Mutating a nanobody against a Sel1 repeat protein

Our target is a Sel1 repeat protein from Alphaproteobacteria, or possibly one domain of it: MSFIAQIDDQMEQIIRLVHVDRAQGLKALQRLAEQGDRSAIDFLGRYLSEEEETTDLALPWLRKADEFASPDAAWNLAMIARGRGSVDEMRHWIDRAADLGEEDAAAIRENNYDVDAFLASLSE

Our starting nanobody, numbered sequentially rather than by an antibody scheme, is: QLQLVESGGGLVQAGGSLRLSCTASGSTGSMGWFRQGPGKEREFVAYIFLRDGSTYYADSVKGRFTISRDNAKNTLYLQMNSLKSEDTAVYYCAAIPRDNPSETVWGKGTRVTVSS

Predicted starting complex, target first:
Amino acid sequence: MSFIAQIDDQMEQIIRLVHVDRAQGLKALQRLAEQGDRSAIDFLGRYLSEEEETTDLALPWLRKADEFASPDAAWNLAMIARGRGSVDEMRHWIDRAADLGEEDAAAIRENNYDVDAFLASLSE
Amino acid sequence: QLQLVESGGGLVQAGGSLRLSCTASGSTGSMGWFRQGPGKEREFVAYIFLRDGSTYYADSVKGRFTISRDNAKNTLYLQMNSLKSEDTAVYYCAAIPRDNPSETVWGKGTRVTVSS
Repeated sequence: MSFIAQIDDQMEQIIRLVHVDRAQGLKALQRLAEQGDRSAIDFLGRYLSEEEETTDLALPWLRKADEFASPDAAWNLAMIARGRGSVDEMRHWIDRAADLGEEDAAAIRENNYDVDAFLASLSE
Repeated sequence: QLQLVESGGGLVQAGGSLRLSCTASGSTGSMGWFRQGPGKEREFVAYIFLRDGSTYYADSVKGRFTISRDNAKNTLYLQMNSLKSEDTAVYYCAAIPRDNPSETVWGKGTRVTVSS
């Protein structure tokens, strides 16, 4: 079963609300994530990881999304580990993301975990 | 103050294609496209995360629309293929400012009309 196959109407409304009224949107998103909604867990973890000051709050949600085999959550955990200088942890999460079908992670693993080279190729 | 300017809207026949652009005046975090059809609430269309470039799509557009970003031009795109009359709407670009993530910035919108 794919982790993120669909975003239903409730989740679409929450994504809209996050951008119209952030406080109310995050409250609704967190409530849905606490209820175990996979899309909400994945979105909340990735949303909180966009800024350094909320990244630590993102970690529990990203780990929960990995429990549901989210390749995007594993990718985000790899990028967080990379930014913190934790090379062994970064490689672990790149392997995990690749095993879950994340194509960029698979390419990076095949190129000796050279994340910098991969990211540079995207700006061309 | 961050500003977003959309362009690329217009009249197109059903089955046709359009590409929308949204140029940001400054650094953004995640960005997205939303739309508001006649007599309807503004609804989510597509979203792209800054850190990993991953994307989310509303079920109604999945497989037909592609969101992308050109970081060098600070521009968000929406490639719309296989357009349907129900895609008729004003399309809005939204972005989260890097320095104020609690306040979403919206563009003025660009109108897309799909004729049968």

Every structure and every effect on binding here is a computational prediction, with nothing measured.

We begin with p.Gly29Arg, in the binder's first loop. Gly29 has no contacts to report, because the starting design cannot be placed reliably on the target. Set against that design, the mutant is predicted to bind better. Arg29 forms a salt bridge with target Glu51 and a hydrogen bond to the backbone of target Tyr47. A positive charge probably helps anchor the loop at this acidic patch, and we keep it.

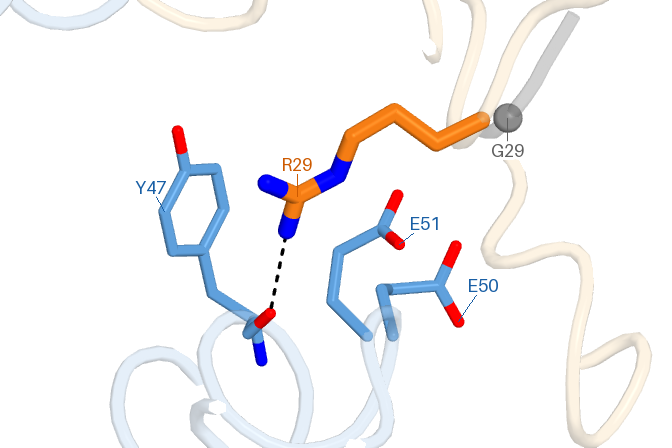
Here is p.Gly29Arg, with the old residue in gray, the new one in orange, and target Tyr47, Glu50 and Glu51 in blue. These views use one predicted model apiece and draw its polar contacts as dashes; the discussion ignores those that don't recur across predictions.

Next comes p.Glu103Leu, in the third loop, where the glutamate only grazes target Arg22. This mutant shows improved predicted binding and is carried forward. Leucine is just as marginal a neighbor to Arg22, and binder Glu43 now sits near the like charge of target Glu12, so the contacts don't explain the gain.

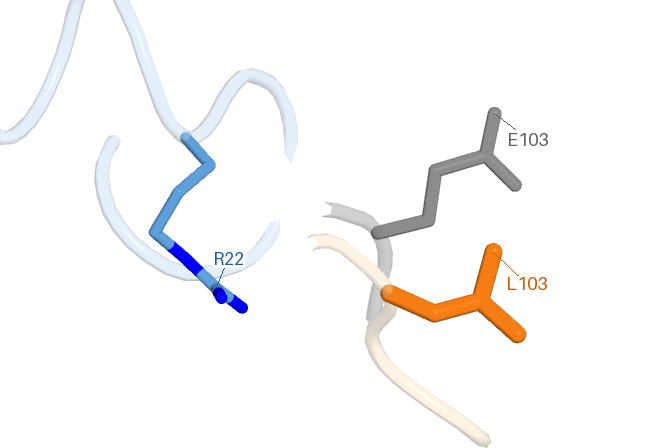
We see p.Glu103Leu beside target Arg22.

Now we pair p.Tyr47Leu with p.Ser102Glu. The binder's framework Tyr47 rests against target His19 and Phe43, hydrogen bonding to the histidine, while Ser102 brushes target Arg22. With both on the binder, predicted binding goes up, and both stay. Leu47 keeps the packing without the hydrogen bond, and Glu102 remains peripheral. Elsewhere, binder Asp52 gains a salt bridge to target Arg46 and the like-charge pairing disappears, although binder Tyr56 and Ile96 each lose a contact. Better charge matching may help, but we can't credit either mutation alone.

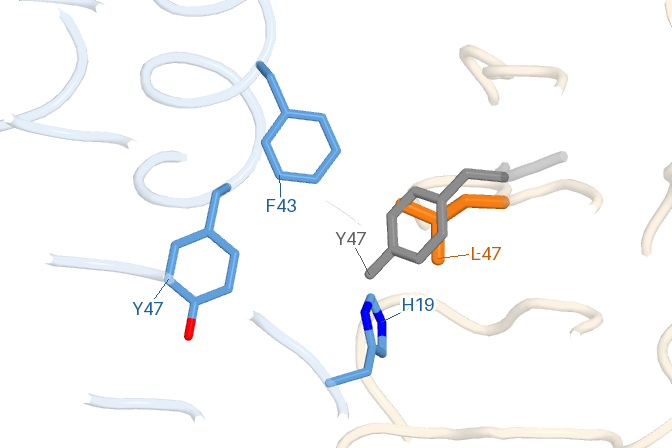
This is p.Tyr47Leu with the target's His19, Phe43 and Tyr47.

Consider p.Tyr56Trp. The tyrosine lies against target Ala5, Ile7, Phe43 and Arg46, hydrogen bonding to Arg46 and the Phe43 backbone. Relative to the best design so far, predicted affinity is neither raised nor lowered. Tryptophan loses those bonds but touches target Ile7, Ser39, Asp42 and Phe43, perhaps an even trade. We stay with tyrosine.

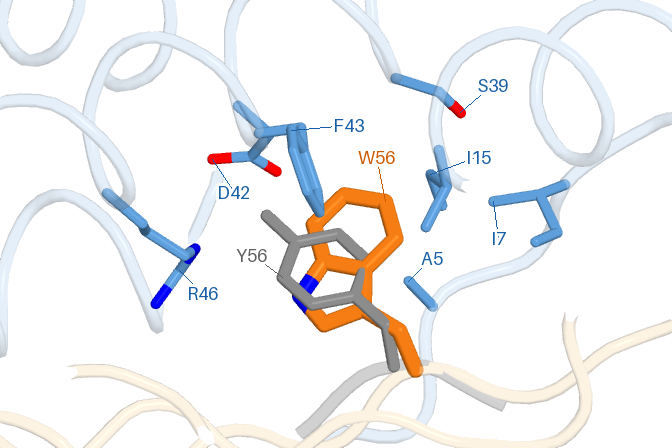
Around p.Tyr56Trp are target Ile7, Ser39, Asp42, Phe43 and Arg46.

With p.Leu103Trp, we replace a leucine that scarcely reaches target Arg22. For predicted binding, this is harmful. Tryptophan adds no direct contact, and while binder Tyr56 gains a hydrogen bond to target Asp42, binder Asp52 loses its salt bridge. The bulk may disturb the interface indirectly.

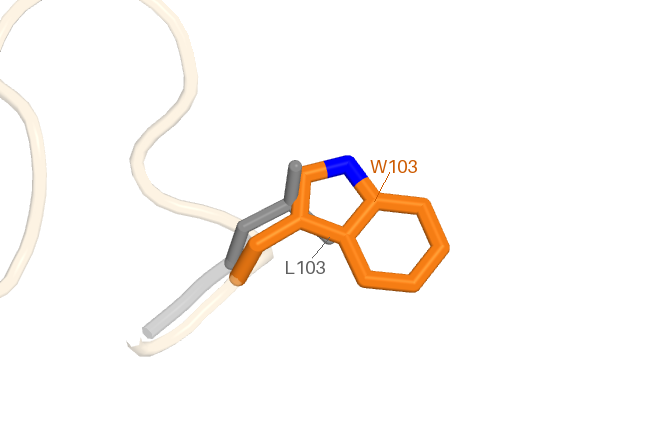
Here is p.Leu103Trp, with no target residue near enough to draw.

The next mutant combines p.Arg29His and p.Ile96Met. Arg29 pairs with target Glu51, and Ile96 leans on target Arg22. Set against the best design so far, its computed binding is indistinguishable, so we adopt neither. His29 touches target Glu50 and Glu51 and hydrogen bonds to the Glu50 backbone, while Met96 meets target Tyr47. These contacts may offset the loss of the salt bridges to Glu51 from binder Arg29 and Arg98.

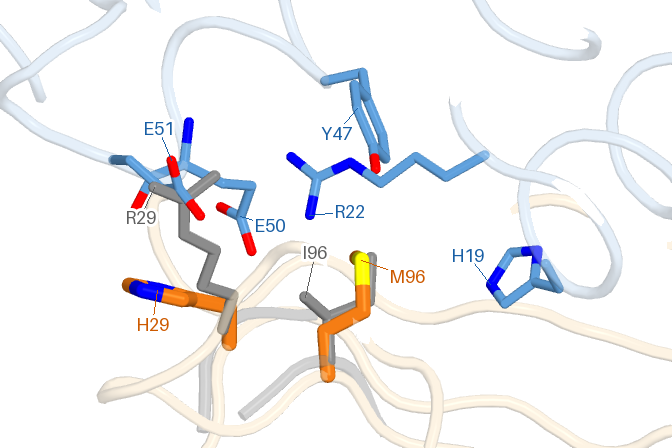
We see p.Arg29His and p.Ile96Met with target Arg22, Tyr47, Glu50 and Glu51.

In p.Glu102Tyr, the outgoing glutamate makes only glancing contact with target Arg22. The mutant shows greatly reduced predicted binding. It no longer settles into a reliable position on the target. Perhaps the loop needs a smaller or charged residue here, but the contacts offer no explanation.

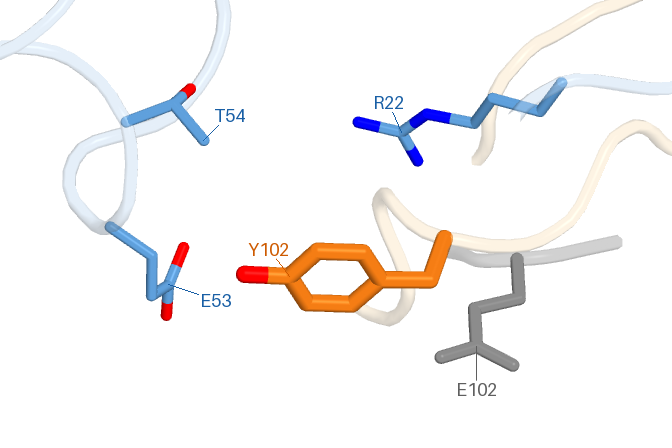
This is p.Glu102Tyr with target Arg22, Glu53 and Thr54.

We move to the second loop for p.Gly53Phe, where glycine has no lasting contact with the target. With this on the binder, predicted binding goes sharply up. Phe53 rests against target Leu119, binder Thr55 gains a backbone hydrogen bond with target Phe3, and binder Tyr56 reaches target Ile15, though it loses one hydrogen bond and binder Phe44 sheds some packing. The ring probably gives the loop a hydrophobic foothold, and we carry it forward.

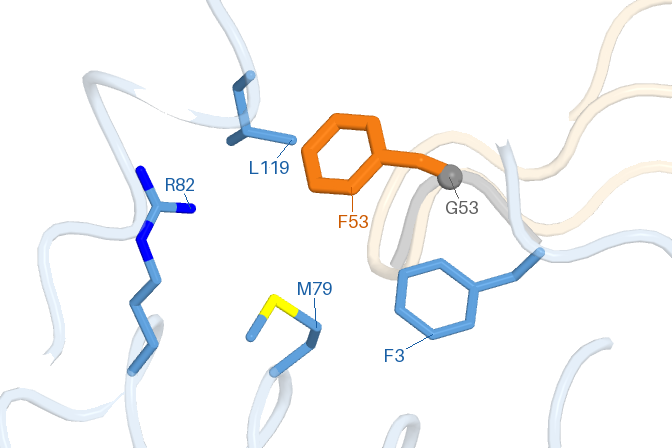
Around p.Gly53Phe are target Phe3, Met79, Arg82 and Leu119.

Nearby is p.Arg51Ser. This arginine forms a salt bridge with target Glu52, hydrogen bonds to the backbone of target Ser49, and lies along target Met79 and Ile80, while its own backbone bonds to target Glu50. Relative to the best design so far, predicted affinity is greatly lowered. Serine bonds only to Glu50, binder Asp52 comes close to that like charge, and binder Phe53 leaves target Leu119. Arginine's reach and charge seem to organize the loop.

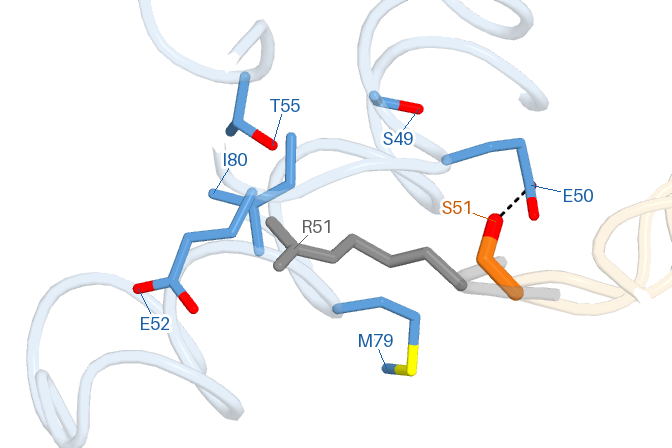
Here is p.Arg51Ser with target Ser49, Glu50, Glu52, Met79 and Ile80.

Now take p.Arg51Ser together with p.Phe53Gly, replacing both that arginine and the ring on target Leu119. For predicted binding, the pair is very harmful. Ser51 contacts only target Glu50, Gly53 holds nothing steadily, and binder Asp52 loses its salt bridge to target Arg46. A more flexible loop apparently doesn't make up for the missing arginine.

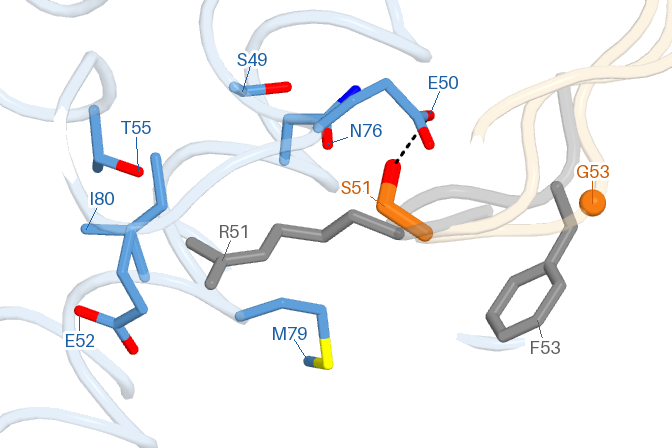
We see p.Arg51Ser and p.Phe53Gly with target Glu50, Glu52, Asn76 and Met79.

Next, p.Phe53Asp and p.Arg98His replace the ring on target Leu119 and an arginine paired with target Glu51. Set against the best design so far, the mutant's modelled binding is far inferior. Neither new residue keeps a stable contact. Aspartate is a poor partner for leucine, which may contribute, although this mutant doesn't separate the two effects.

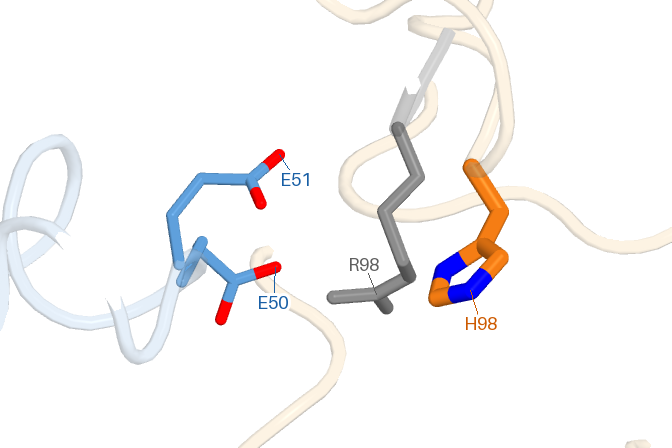
This is p.Arg98His beside target Glu50 and Glu51.

With p.Leu103Phe, we return to the leucine that skims target Arg22. The mutant shows much weaker predicted binding. Phenylalanine also hardly meets Arg22, while binder Asp52 loses its packing against target Arg46 and binder Thr55 loses its backbone pairing with target Phe3. As with tryptophan, an aromatic ring here may unsettle distant contacts.

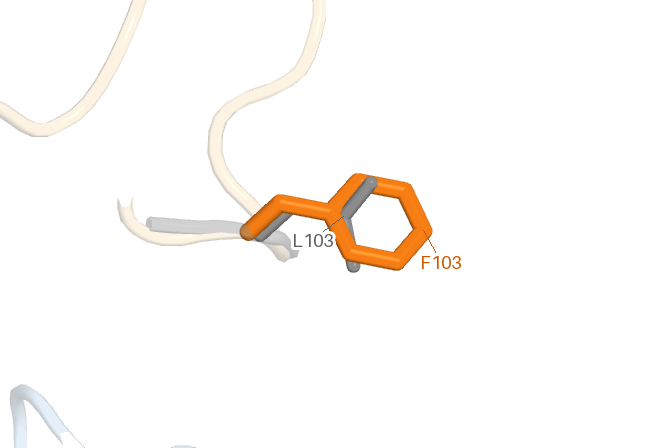
Here is p.Leu103Phe, with no target residue within drawing range.

Next door is p.Thr104His. Threonine sits against target His19 and hydrogen bonds both to its backbone and to target Arg22. With histidine on the binder, predicted binding goes down. His104 touches both residues but bonds instead to the backbone of target Val18, and binder Trp106 loses target Val20. Threonine's compact hydroxyl probably fits this site better.

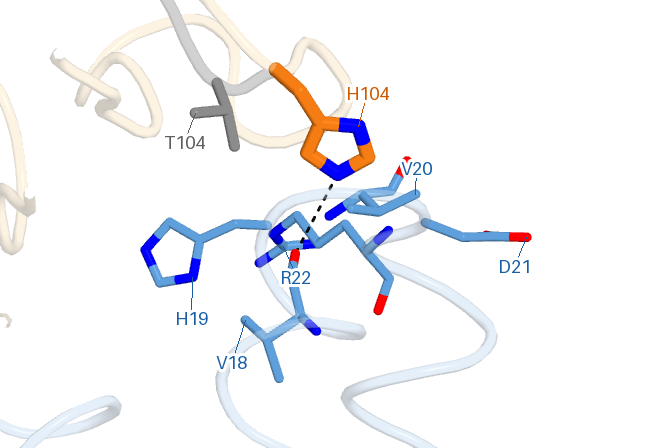
Around p.Thr104His are target Val18, His19, Val20 and Arg22.

Consider p.Arg98Ala, at an arginine that lies against target Glu51 in a salt bridge. Relative to the best design so far, predicted affinity is essentially unmoved. Alanine hardly reaches Glu51, so this bridge looks dispensable, perhaps because binder Arg29 serves the same glutamate. That hints that position 53 mattered more in the earlier pair. We keep Arg98.

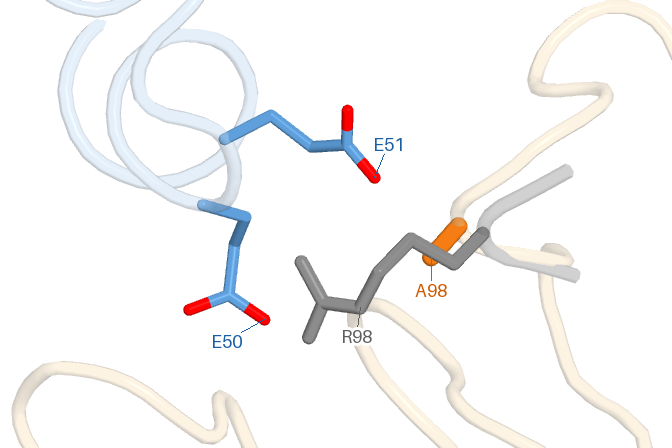
We see p.Arg98Ala beside target Glu50 and Glu51.

Now we combine p.Thr55Tyr and p.Thr104Asn. Binder Thr55 pairs backbone to backbone with target Phe3 and Ala5, adding a side-chain bond to the Phe3 backbone, and Thr104 holds target His19 and Arg22. For predicted binding, the combination is very damaging. Tyr55 keeps the pairing and touches target Phe3 and Ile4, but loses the extra bond. Asn104 bonds to the backbones of target Val18 and His19 and lets go of Arg22. Losing either threonine's hydroxyl could be responsible.

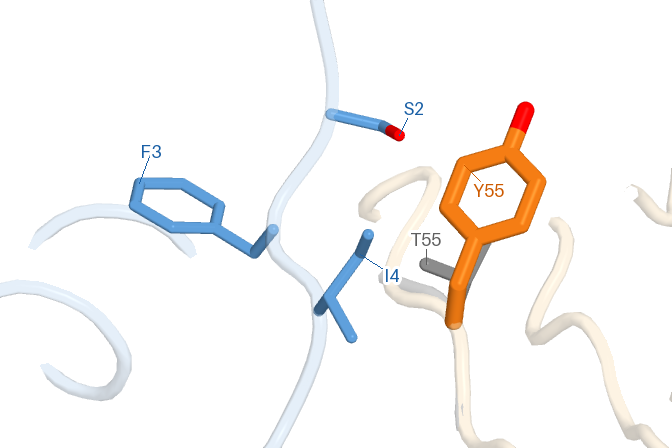
This is p.Thr55Tyr with target Ser2, Phe3 and Ile4.

Another mutant carries p.Ser30Gln and p.Leu47Trp. The backbone of Ser30 bonds to target Glu50, and Leu47 nestles against target His19 and Phe43. Set against the best design so far, its predicted binding is far poorer. Gln30 trades that bond for packing with target Tyr47 and Glu50, Trp47 loses Phe43, and binder Asp52 ends up near the negative Glu50. Added bulk at either site may shift the binder.

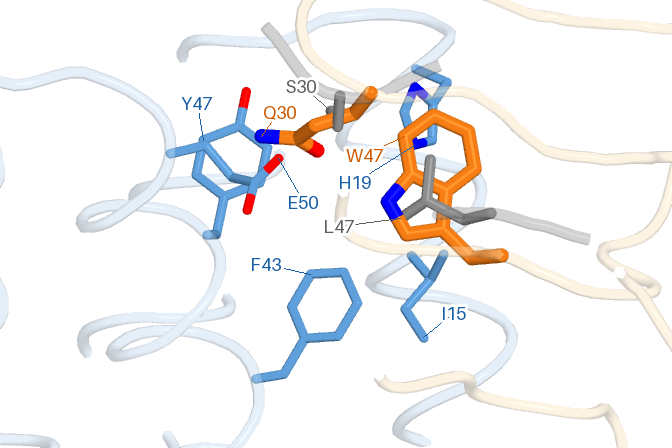
Here are p.Ser30Gln and p.Leu47Trp with target His19, Phe43, Tyr47 and Glu50.

We also have p.Leu47Trp with p.Phe49Asn. Leu47 touches target His19 and Phe43, and Phe49 sits among target Phe43, Arg46, Tyr47 and Glu50. This mutant shows severely reduced predicted binding, and no dependable bound arrangement emerges. Crowding one position while making the other small and polar plausibly spoils the packing, but we can't apportion the blame.

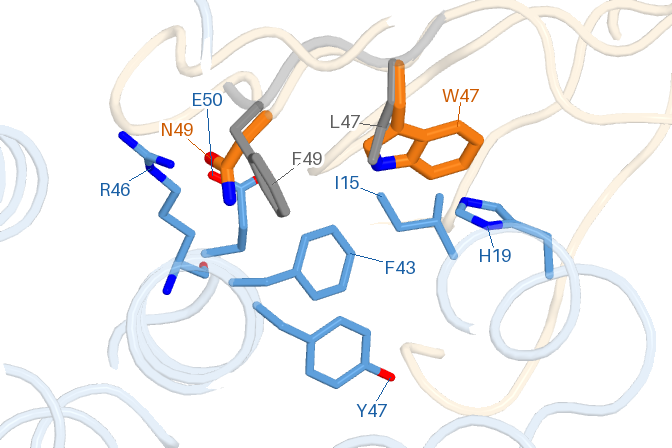
We see p.Leu47Trp and p.Phe49Asn laid onto the earlier design's pose, with target His19, Phe43, Arg46 and Tyr47.

Next are p.Arg51Lys and p.Tyr56Glu. Arg51 spans target Ser49, Glu50, Glu52, Met79 and Ile80, while Tyr56 covers target Ala5, Ile7, Ile15, Phe43 and Arg46. With both on the binder, predicted binding goes steeply down. Lysine, despite its charge, contacts only Glu50. Glu56 forms a salt bridge with Arg46 as binder Asp52 loses its own, and keeps only Ile7 of its nonpolar partners. Either loss of fit could matter.

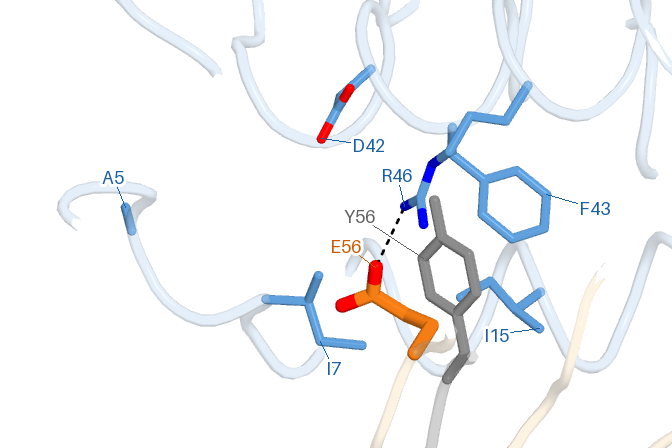
Around p.Tyr56Glu are target Ala5, Ile7, Ile15, Phe43 and Arg46.

Consider p.Arg51Ile, again at the arginine that links target Glu52 with Ser49, Met79 and Ile80. Relative to the best design so far, expected affinity is much lower. Isoleucine, like serine and lysine, contacts only target Glu50. The site seems to need arginine's length and its broad, charged, hydrogen-bonding tip together.

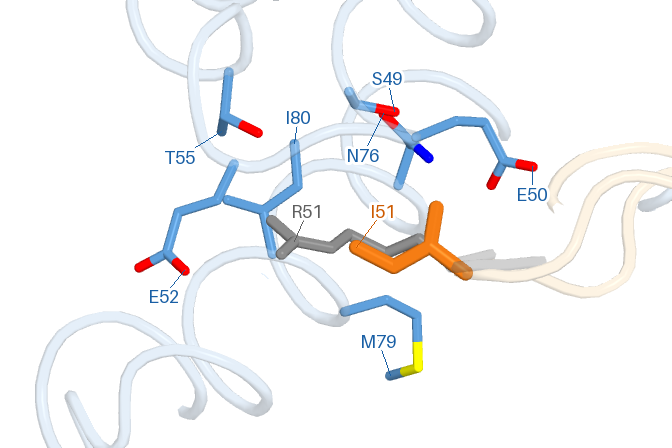
This is p.Arg51Ile with target Ser49, Glu50, Glu52, Met79 and Ile80.

The best design overall carries p.Gly29Arg, p.Tyr47Leu, p.Gly53Phe, p.Ser102Glu and p.Glu103Leu, and is predicted to bind far better than the start: QLQLVESGGGLVQAGGSLRLSCTASGSTRSMGWFRQGPGKEREFVALIFLRDFSTYYADSVKGRFTISRDNAKNTLYLQMNSLKSEDTAVYYCAAIPRDNPELTVWGKGTRVTVSS

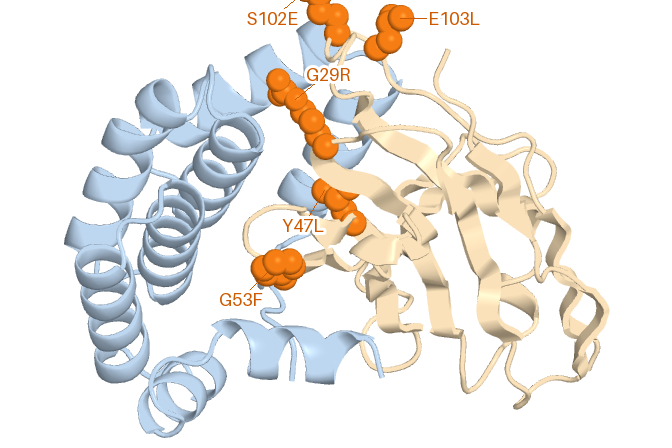
The whole final complex has the target in pale blue, the binder in pale orange, and the side chains changed from the start as orange spheres.

So what does this target want? The predictions favor a second loop with arginine at binder position 51, reaching target Glu52, Met79 and Ile80, and a hydrophobic ring at 53 against target Leu119. Between them, binder Asp52 pairs with target Arg46, a contact that weakens in many of the poorer mutants. They also favor arginine over glycine at binder position 29, facing target Glu51, and a small hydrogen-bonding threonine at 104.

At binder position 56, either tyrosine or tryptophan serves. The binder's Leu47, Phe49 and Thr55 look worth keeping, though that evidence comes from paired mutations, while Arg98 appears optional. The predictions argue against replacing Arg51, and against aromatic residues at binder positions 102 and 103, which are costly even though they hardly meet the target.